# Shaping an Antibody Interface Against a Glutaredoxin-like Protein

The target is a bacterial glutaredoxin-like protein: MKPIALFTLPNCKWCKEVIFYLKSKNLKYNLIDLSKNKQALIDCQKHCSGAPVLLIGNKWICGFDKNKINKELGIK

The starting antibody Fv, with VH and VL each numbered sequentially, is: VH: DVKLQESGGGSVKLGGSLKLSCVVSGFSISDHIMSWVRQTPEKRLELVAVIWFDEDNTKYPDNVKGRFTISRDNAENTLYLQMSSLKSEDTALYYCARDGEGGNYFLYWGQGTSVTVSS VL: DIQLTQSPASLAVSLGQRATISCRASQSVIFENKDYLHWYQHKPGQPPKLLIKYASELESGVPARFSGSGSGTDFTLNIHPVEEEDTATYYCQHSKRYPDTFGGGTKLEIK

A model of the two together, with the target as the first chain:
Amino acid sequence: MKPIALFTLPNCKWCKEVIFYLKSKNLKYNLIDLSKNKQALIDCQKHCSGAPVLLIGNKWICGFDKNKINKELGIK
Amino acid sequence: DVKLQESGGGSVKLGGSLKLSCVVSGFSISDHIMSWVRQTPEKRLELVAVIWFDEDNTKYPDNVKGRFTISRDNAENTLYLQMSSLKSEDTALYYCARDGEGGNYFLYWGQGTSVTVSS
Amino acid sequence: DIQLTQSPASLAVSLGQRATISCRASQSVIFENKDYLHWYQHKPGQPPKLLIKYASELESGVPARFSGSGSGTDFTLNIHPVEEEDTATYYCQHSKRYPDTFGGGTKLEIK
């Protein structure tokens, strides 16, 4: 199973929706709070305009894009 | 100054189509989650479309899914709502809105454009 | 979906008195110890205006006579003292889970 990093901000509605989705699929993930990690914030800003951000294996996914998430995880 | 201005409303027959526009100034729509919210004649407010930064990332409630399409033109800083297969329950005042913190609430709203669906 | 039920549907309050408006959610709107419930004022001929965010946080520029309280499923908007310009319909809205929904509205009139 590819590793999942989920980058969030406080009070992020769509970050909550990603968390609900990953939990509904019994998927484990590493949560990184961007408000508490300046380097992670800088790294995410190179790839995405806002939270949530996912790194699945070596692929960056911006926002709650269910199709891209499912593709990288092999979910039909 | 932040300003959102809807247009394109009007009267349309059952089963018809209509495209709404929302011209925005004071911020770039490419940086924000944008939404259409409607107010029914009964004064109920309903979210009808949401668009994320990515043009393919959209959400619709079940009662409009397949009939409404939200889109945007970042170069013209304009949000759209394409409505088709219109029903009497789609009669409403349609607002475009920009999100607040994290997509949780609607901070800026336009004045609305009225849509009437008649038999 | 989470349904929000507001009560009363309308109320009339004397100038200077307290208006109390209730919002009840069909499911808890808490996530990570925060209530994802917000309040709006909608005056005729104007767009809706955000008043309160996260149950009790006053939006910038909103008068302190507006306050919000409650948690979980039961929420209250209080207006004290009520002023003439407060004639409006008030809505609650949640952002716990998509789709976000609004309460049915409460119309406030000044006697």
């Amino acid at each position: 199973m590819k590793p999942i990093a989920l980058f969030t901000l406080p009070n992020c509605k769509w970050c909550k929706e990603v968390i609900f989705y990953l939990k509904s699929k019994n998927l484990k993930y590493n949560l990184i709070d961007l408000s508490k990690n300046k380097q992670a914030l800088i790294d995410c800003q190179k790839h995405c305009s806002g939270a949530p951000v996912l790194l699945i294996g070596n692929k960056w996914i911006c926002g709650f894009d269910k199709n891209k998430i499912n593709k990288e995880l092999g979910i039909k | 100054d932040v300003k959102l201005q809807e247009s394109g409303g009007g009267s349309v027959k059952l089963g018809g189509s209509l495209k709404l526009s929302c011209v925005v100034s004071g911020f770039s729509i490419s940086d924000h989650i944008m939404s259409w919210v409607r107010q029914t004649p009964e004064k109920r407010l309903e979210l009808v479309a949401v668009i994320w930064f990515d043009e393919d990332n959209t959400k619709y409630p079940d009662n409009v899914k397949g009939r409404f399409t939200i889109s945007r033109d970042n170069a013209e800083n304009t949000l759209y709502l394409q409505m088709s297969s219109l029903k009497s329950e789609d009669t409403a005042l349609y607002y475009c809105a920009r999100d607040g913190e994290g997509g949780n609430y609607f901070l800026y709203w336009g004045q609305g454009t009225s849509v009437t669906v008649s038999s | 979906d989470i349904q929000l039920t507001q009560s009363p549907a309308s109320l009339a309050v004397s100038l200077g008195q307290r208006a109390t408006i209730s919002c009840r959610a069909s499911q808890s709107v808490i996530f990570e110890n925060k209530d994802y419930l917000h309040w709006y004022q909608h005056k005729p001929g104007q767009p809706p205006k955000l008043l309160i965010k996260y149950a009790s946080e006053l939006e910038s520029g909103v008068p302190a006579r507006f306050s919000g309280s409650g948690s979980g499923t039961d929420f209250t908007l209080n207006i004290h003292p009520v002023e003439e310009e407060d004639t409006a319909t008030y809505y609650c809205q949640h952002s716990k889970r998509y789709p976000d929904t609004f309460g049915g509205g409460t119309k406030l009139e000044i006697k």

Every structure and effect described here is a computed prediction, and none has been confirmed by experiment.

## The CDR3 loops and their neighbors

When you put G to R at position 103 into VH, predicted affinity for the target falls. G103 only grazes target K13, whereas the arginine lies against target W14. Meanwhile, VH E101 stops packing against target N11, and VL D100 against target K13. A long, positive side chain near K13 may unsettle its neighbors. The starting design remains the template, the best design so far, on which each variant is built.

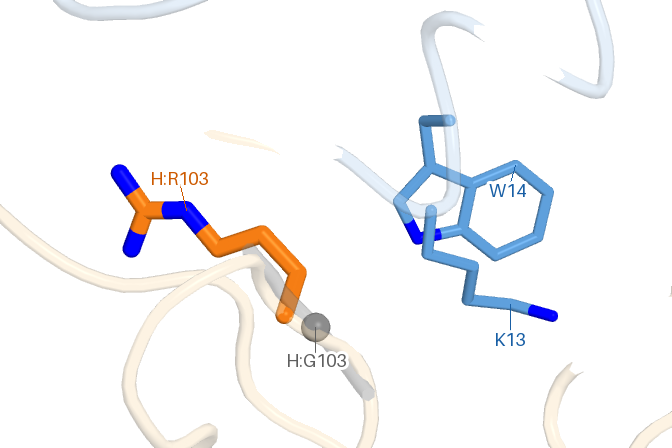
G to R at VH position 103, with the old side chain in gray, the new one in orange, and target K13 and W14 in blue. The close-ups each come from a single predicted structure, whose polar contacts are dashed; only those that persist from model to model count as bonds in the text.

Taken together, N to G at VH position 104 and Y to M at VL position 98 appear to disfavor binding strongly in the prediction. In the template, N104 hydrogen-bonds to the backbone of target N11 and rests against K13, while Y98 lies against target W14 and bonds through its backbone to E17. The variant cannot be placed reliably on the target. Losing either the amide or the aromatic ring could be responsible.

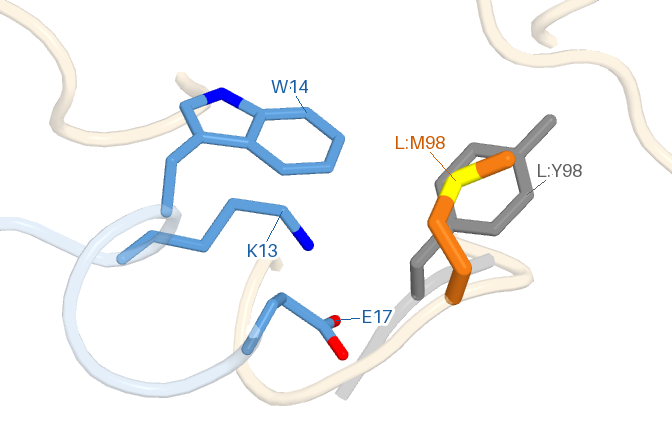
Y to M at VL position 98, with target K13, W14 and E17.

In terms of predicted binding, E to D at VH position 101 with F to G at VL position 31 is a step backward from the template. E101 packs against and hydrogen-bonds to target N11, but the shorter aspartate only brushes N11, C12 and K13. Glycine gives up the ring that covers target K16 and F20.

VH G102 gains a backbone hydrogen bond with target W14, but VL K34 and S95 lose their bonds to target N11 and K16, and VL D100 its packing against target K13. Either shortened side chain may loosen the fit.

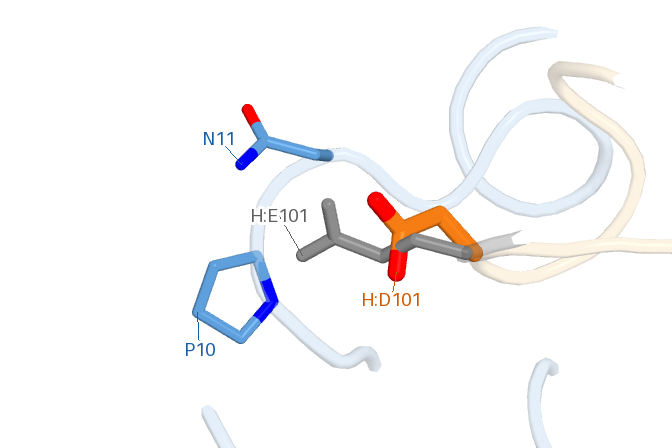
E to D at VH position 101, beside target P10 and N11.

After R to Y at VL position 97, the binder is predicted to hold the target more loosely than the template does. R97 forms a salt bridge with target E17 and leans on F20. Tyrosine keeps the F20 contact but has no charge to offer E17, which probably explains the loss.

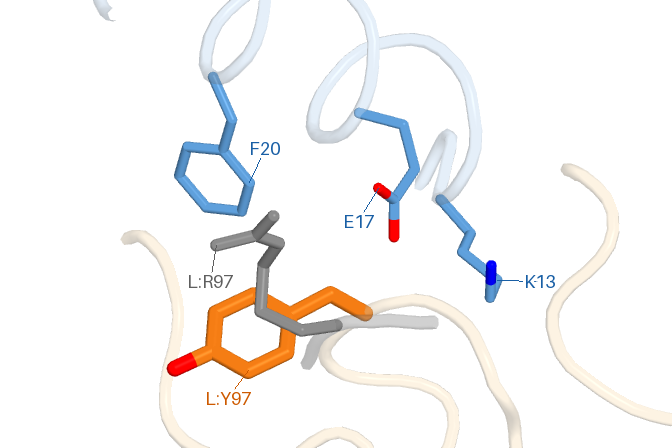
R to Y at VL position 97, with target K13, E17 and F20.

## CDR-H2 and the CDR1 loops

F to Y at VH position 53 is expected to leave binding about as it is. The phenylalanine meets target S49, and tyrosine extends that contact to G50. Next door, VH D54 loses a salt bridge with target K68 but also escapes the like charge of target D65. These changes may offset one another, and the template keeps F53.

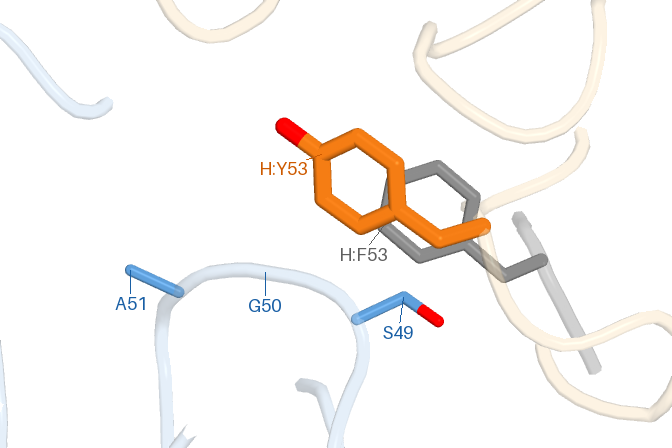
F to Y at VH position 53, beside target S49, G50 and A51.

The next variant combines I to V at VH position 33 with Y to S at VL position 36, and its computed binding is far weaker than the template's. I33 scarcely reaches target W14, whereas Y36 sits against target N11 and K16. No dependable bound arrangement emerges for the variant. Removing the tyrosine ring is the larger chemical change, but this pair cannot separate the effects.

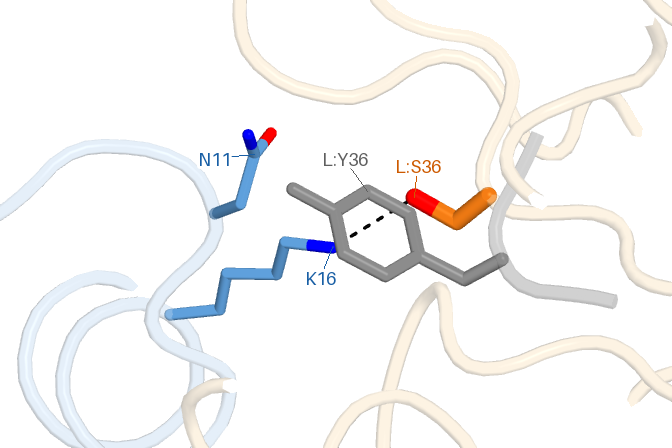
Y to S at VL position 36, with target N11 and K16.

## Around target N11 and the adjoining helix

When you put G to I at VH position 102 and F to G at VL position 31 into the binder, predicted affinity falls sharply. G102 shares a backbone-to-backbone hydrogen bond with target K13, and F31 covers target K16 and F20. The variant's placement is too uncertain to assign contacts. A branched, nonpolar residue may suit position 102 poorly, although the missing VL ring could also contribute.

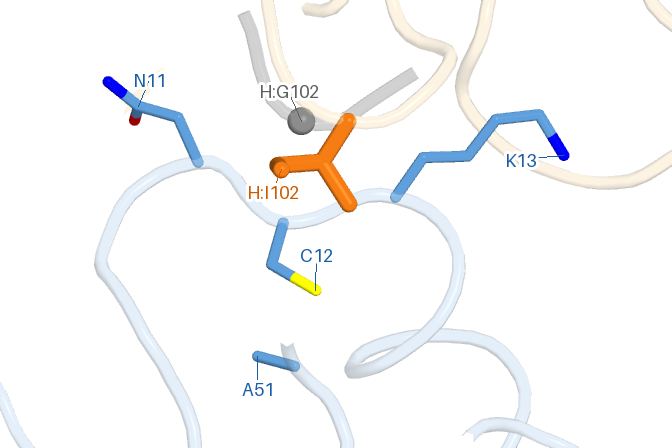
G to I at VH position 102, laid onto the template's pose, with target N11, C12, K13 and A51.

Taken on its own, R to W at VL position 97 appears to disfavor modelled binding strongly. Tryptophan spreads across target K16, E17 and F20, but arginine's salt bridge to E17 disappears, and VL F31 loses contact with target F20. As with tyrosine, aromatic surface seems a poor substitute for the charge pair, and the larger ring may also crowd F31.

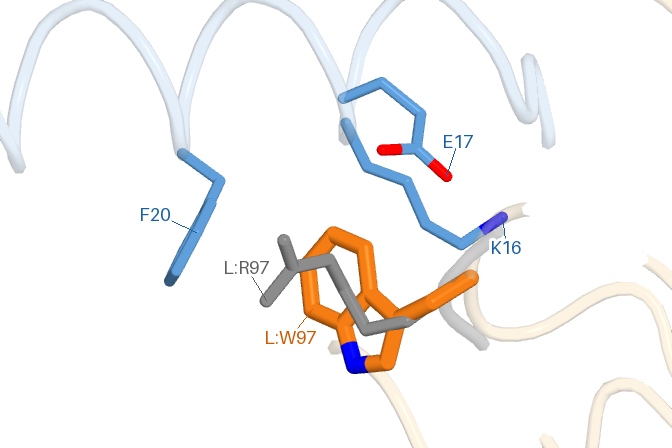
R to W at VL position 97, with target K16, E17 and F20.

In terms of predicted binding, Y to I at VL position 36 is a large step backward from the template. Tyrosine lies against target N11 and K16, while isoleucine only skims K16. VL K34 also loses its hydrogen bond to target N11, though VH G102 gains a backbone bond with target W14. This single swap suggests that the site needs tyrosine's reach and flat shape, which the earlier serine also lacks.

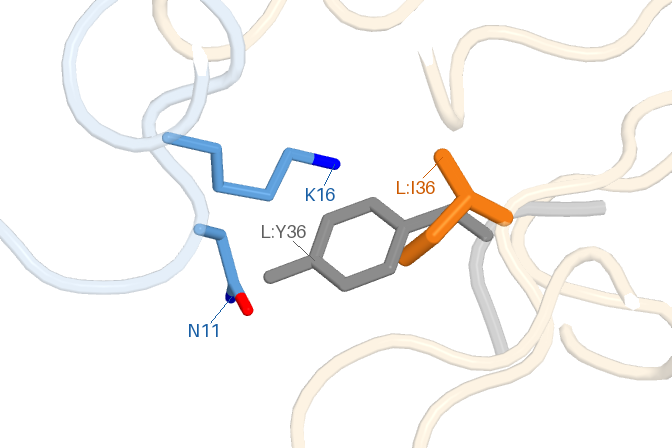
Y to I at VL position 36, with target N11 and K16.

After G to D at VH position 102, the binder is predicted to hold the target more tightly than the template does. Aspartate preserves the backbone hydrogen bond with target K13 and adds packing against N11. The backbone of VL S95 gains a bond to target K13. VH E101 gives up its bond to target N11, and VH D54 loses its attraction to target K68 along with its repulsion from D65.

A short, polar side chain plausibly fits this polar patch, supplying contact that glycine cannot. This variant becomes the template.

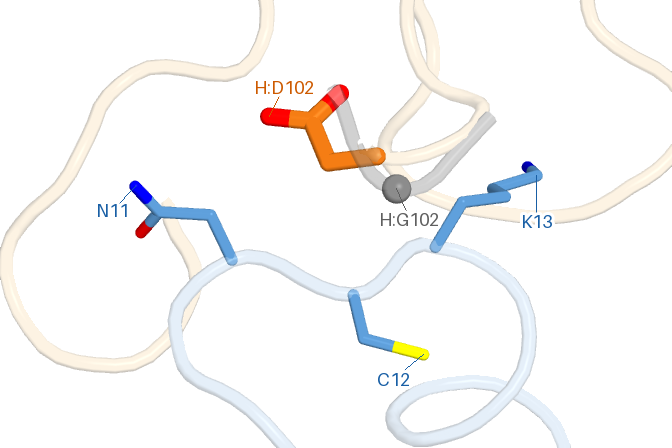
G to D at VH position 102, with target N11, C12 and K13.

## CDR-H2 and the target loops

F to W at position 53 with N to D at position 57, both in VH, is expected to weaken binding. In the new template, F53 rests on target S49 and G50, as does its tryptophan replacement. N57 hydrogen-bonds to the backbone of target C62, but aspartate makes only glancing contact from C62 to D65. Aspartate lacks the amide's hydrogen-bond donor and brings negative charge near target D65. That could explain the decline, though a cost from tryptophan cannot be excluded.

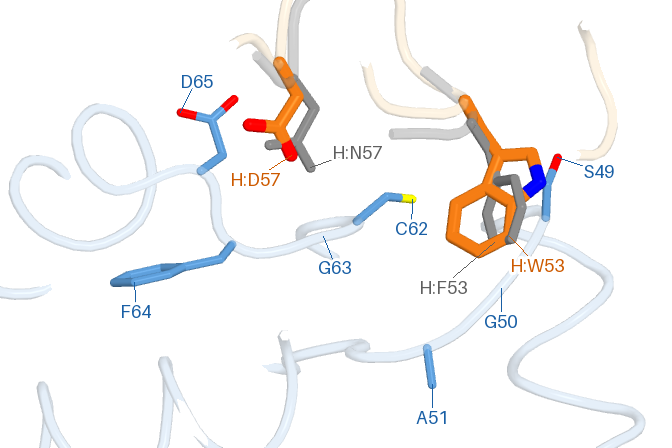
N to D at VH position 57 and F to W at VH position 53, with target S49 to A51 and C62 to D65.

For the variant with F to M at VH position 53, computed binding is on par with the template's. Methionine trades the ring's packing against target S49 and G50 for a faint touch on G50. Together with the tyrosine result, this suggests that the packing here contributes little. F53 stays in the template.

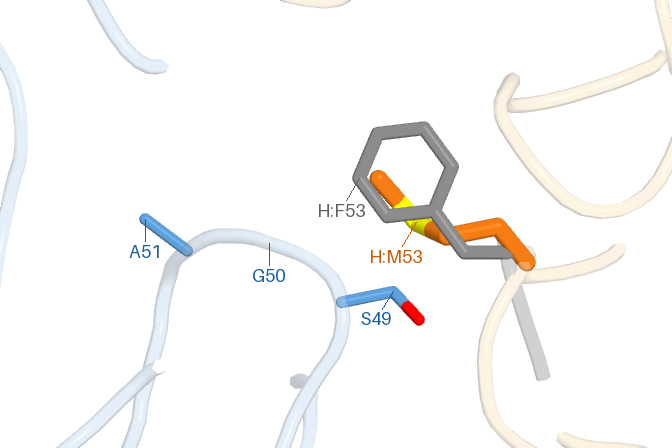
F to M at VH position 53, beside target S49, G50 and A51.

## The VL loops and nearby VH positions

When you put F to R at position 31 and Y to W at position 54 into VL, predicted affinity drops steeply. In the template, F31 lies against target K16, and Y54 just reaches target N11. The variant has no trustworthy placement from which to read contacts. Arginine near K16 may cause repulsion, or the larger ring may fit poorly.

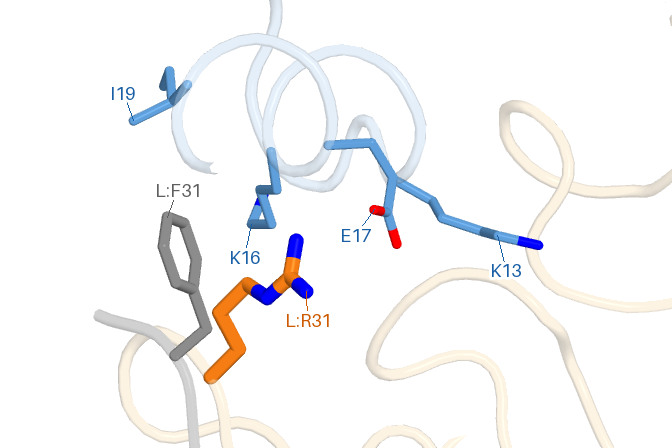
F to R at VL position 31, with target K13, K16, E17 and I19.

Taken on its own, Y to K at VL position 98 appears strongly unfavorable to predicted binding. Y98 rests against target W14 and makes a backbone hydrogen bond to E17; with lysine, the complex cannot be modelled with confidence. A flexible, charged chain is probably a poor partner for W14. The earlier methionine variant, although it carries another swap, is also consistent with a need for a ring.

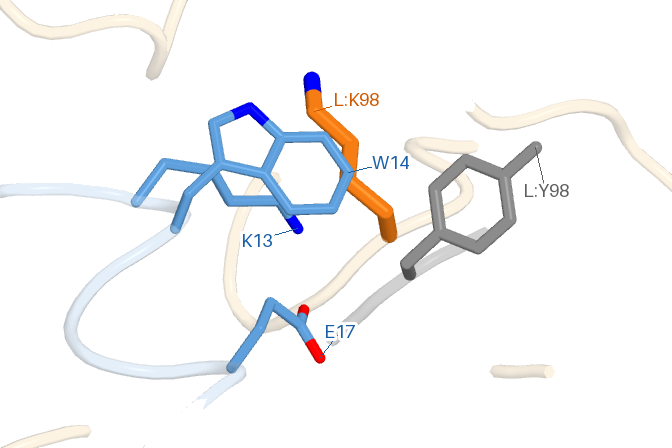
Y to K at VL position 98, laid onto the template's pose, with target K13, W14 and E17.

In terms of computed binding, N to D at VH position 104 with S to Y at VL position 95 is a major step backward. N104 bonds to the backbone of target N11 and lies against K13, while the S95 backbone bonds to target K13 and K16. How the variant sits is uncertain. Aspartate may fail to replace the amide as a donor, or tyrosine may be too bulky for such a close approach.

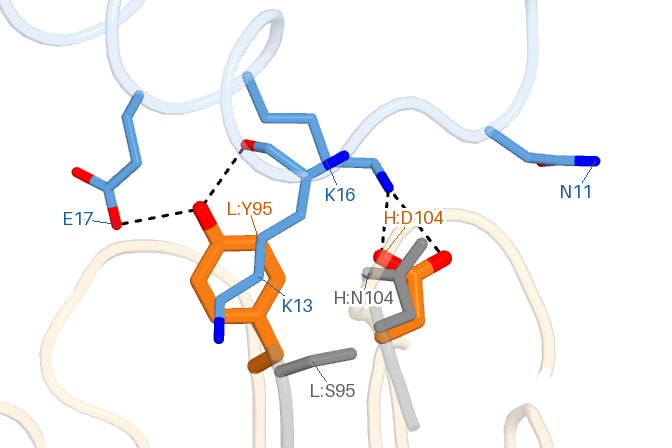
S to Y at VL position 95 and N to D at VH position 104, with target N11, K13, K16 and E17.

After K to H at VH position 59 and Y to F at VL position 98, the binder is predicted to grip the target more tightly than the template does. Histidine, like lysine, meets target W14 and F64. Phenylalanine retains the packing against target W14 and the backbone bond to E17, and VL K96 gains contact with target F20.

The swapped residues keep their partners, so the contacts explain little. Shedding a hydroxyl and most of a positive charge may suit the surroundings of W14, but neither swap can be credited alone. Both enter the template.

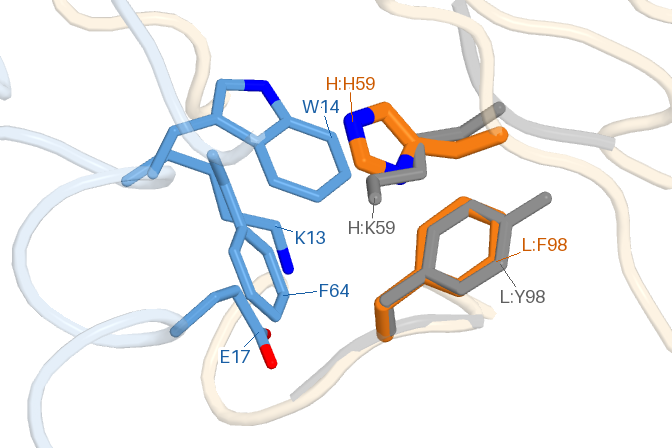
Y to F at VL position 98 and K to H at VH position 59, with target K13, W14, E17 and F64.

## The interface as a whole

The best design overall carries G to D at VH position 102, K to H at VH position 59 and Y to F at VL position 98. It is predicted to bind far better than the starting design, with a confidently modelled interface.

Its sequence is: VH: DVKLQESGGGSVKLGGSLKLSCVVSGFSISDHIMSWVRQTPEKRLELVAVIWFDEDNTHYPDNVKGRFTISRDNAENTLYLQMSSLKSEDTALYYCARDGEDGNYFLYWGQGTSVTVSS VL: DIQLTQSPASLAVSLGQRATISCRASQSVIFENKDYLHWYQHKPGQPPKLLIKYASELESGVPARFSGSGSGTDFTLNIHPVEEEDTATYYCQHSKRFPDTFGGGTKLEIK

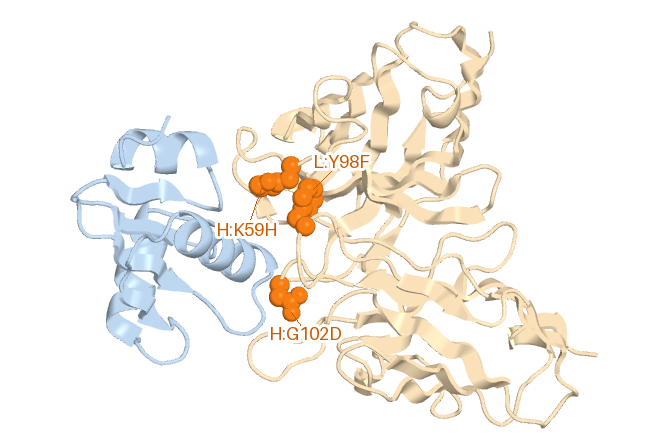
The final complex, with the target in pale blue, the binder in pale orange and the side chains that differ from the start as orange spheres.

Along the target helix, the predictions favor an aromatic ring at VL 98 against W14, tyrosine at VL 36 against K16, and arginine at VL 97 to pair with E17. Beside target N11, they favor a short, polar aspartate at VH 102 that preserves the backbone bond to K13. Single swaps support each of these preferences.

With less certainty, because the evidence comes from paired swaps, they favor histidine at VH 59 together with phenylalanine at VL 98, asparagines at VH 57 and 104 to bond with the target backbone, phenylalanine at VL 31, and a small residue at VL 95. VH W52, which spans target W14 and the neighboring loops, and VL D100, which forms a salt bridge with target K13, also look important but are untested. VH 53 is more forgiving, accepting tyrosine or methionine.

The predictions argue against trading the VL 97 salt bridge for aromatic bulk, removing the ring at VL 36 or 98, and placing arginine at VH 103. They favor modest changes that add contact while keeping the helix's aromatic and charged partners in place.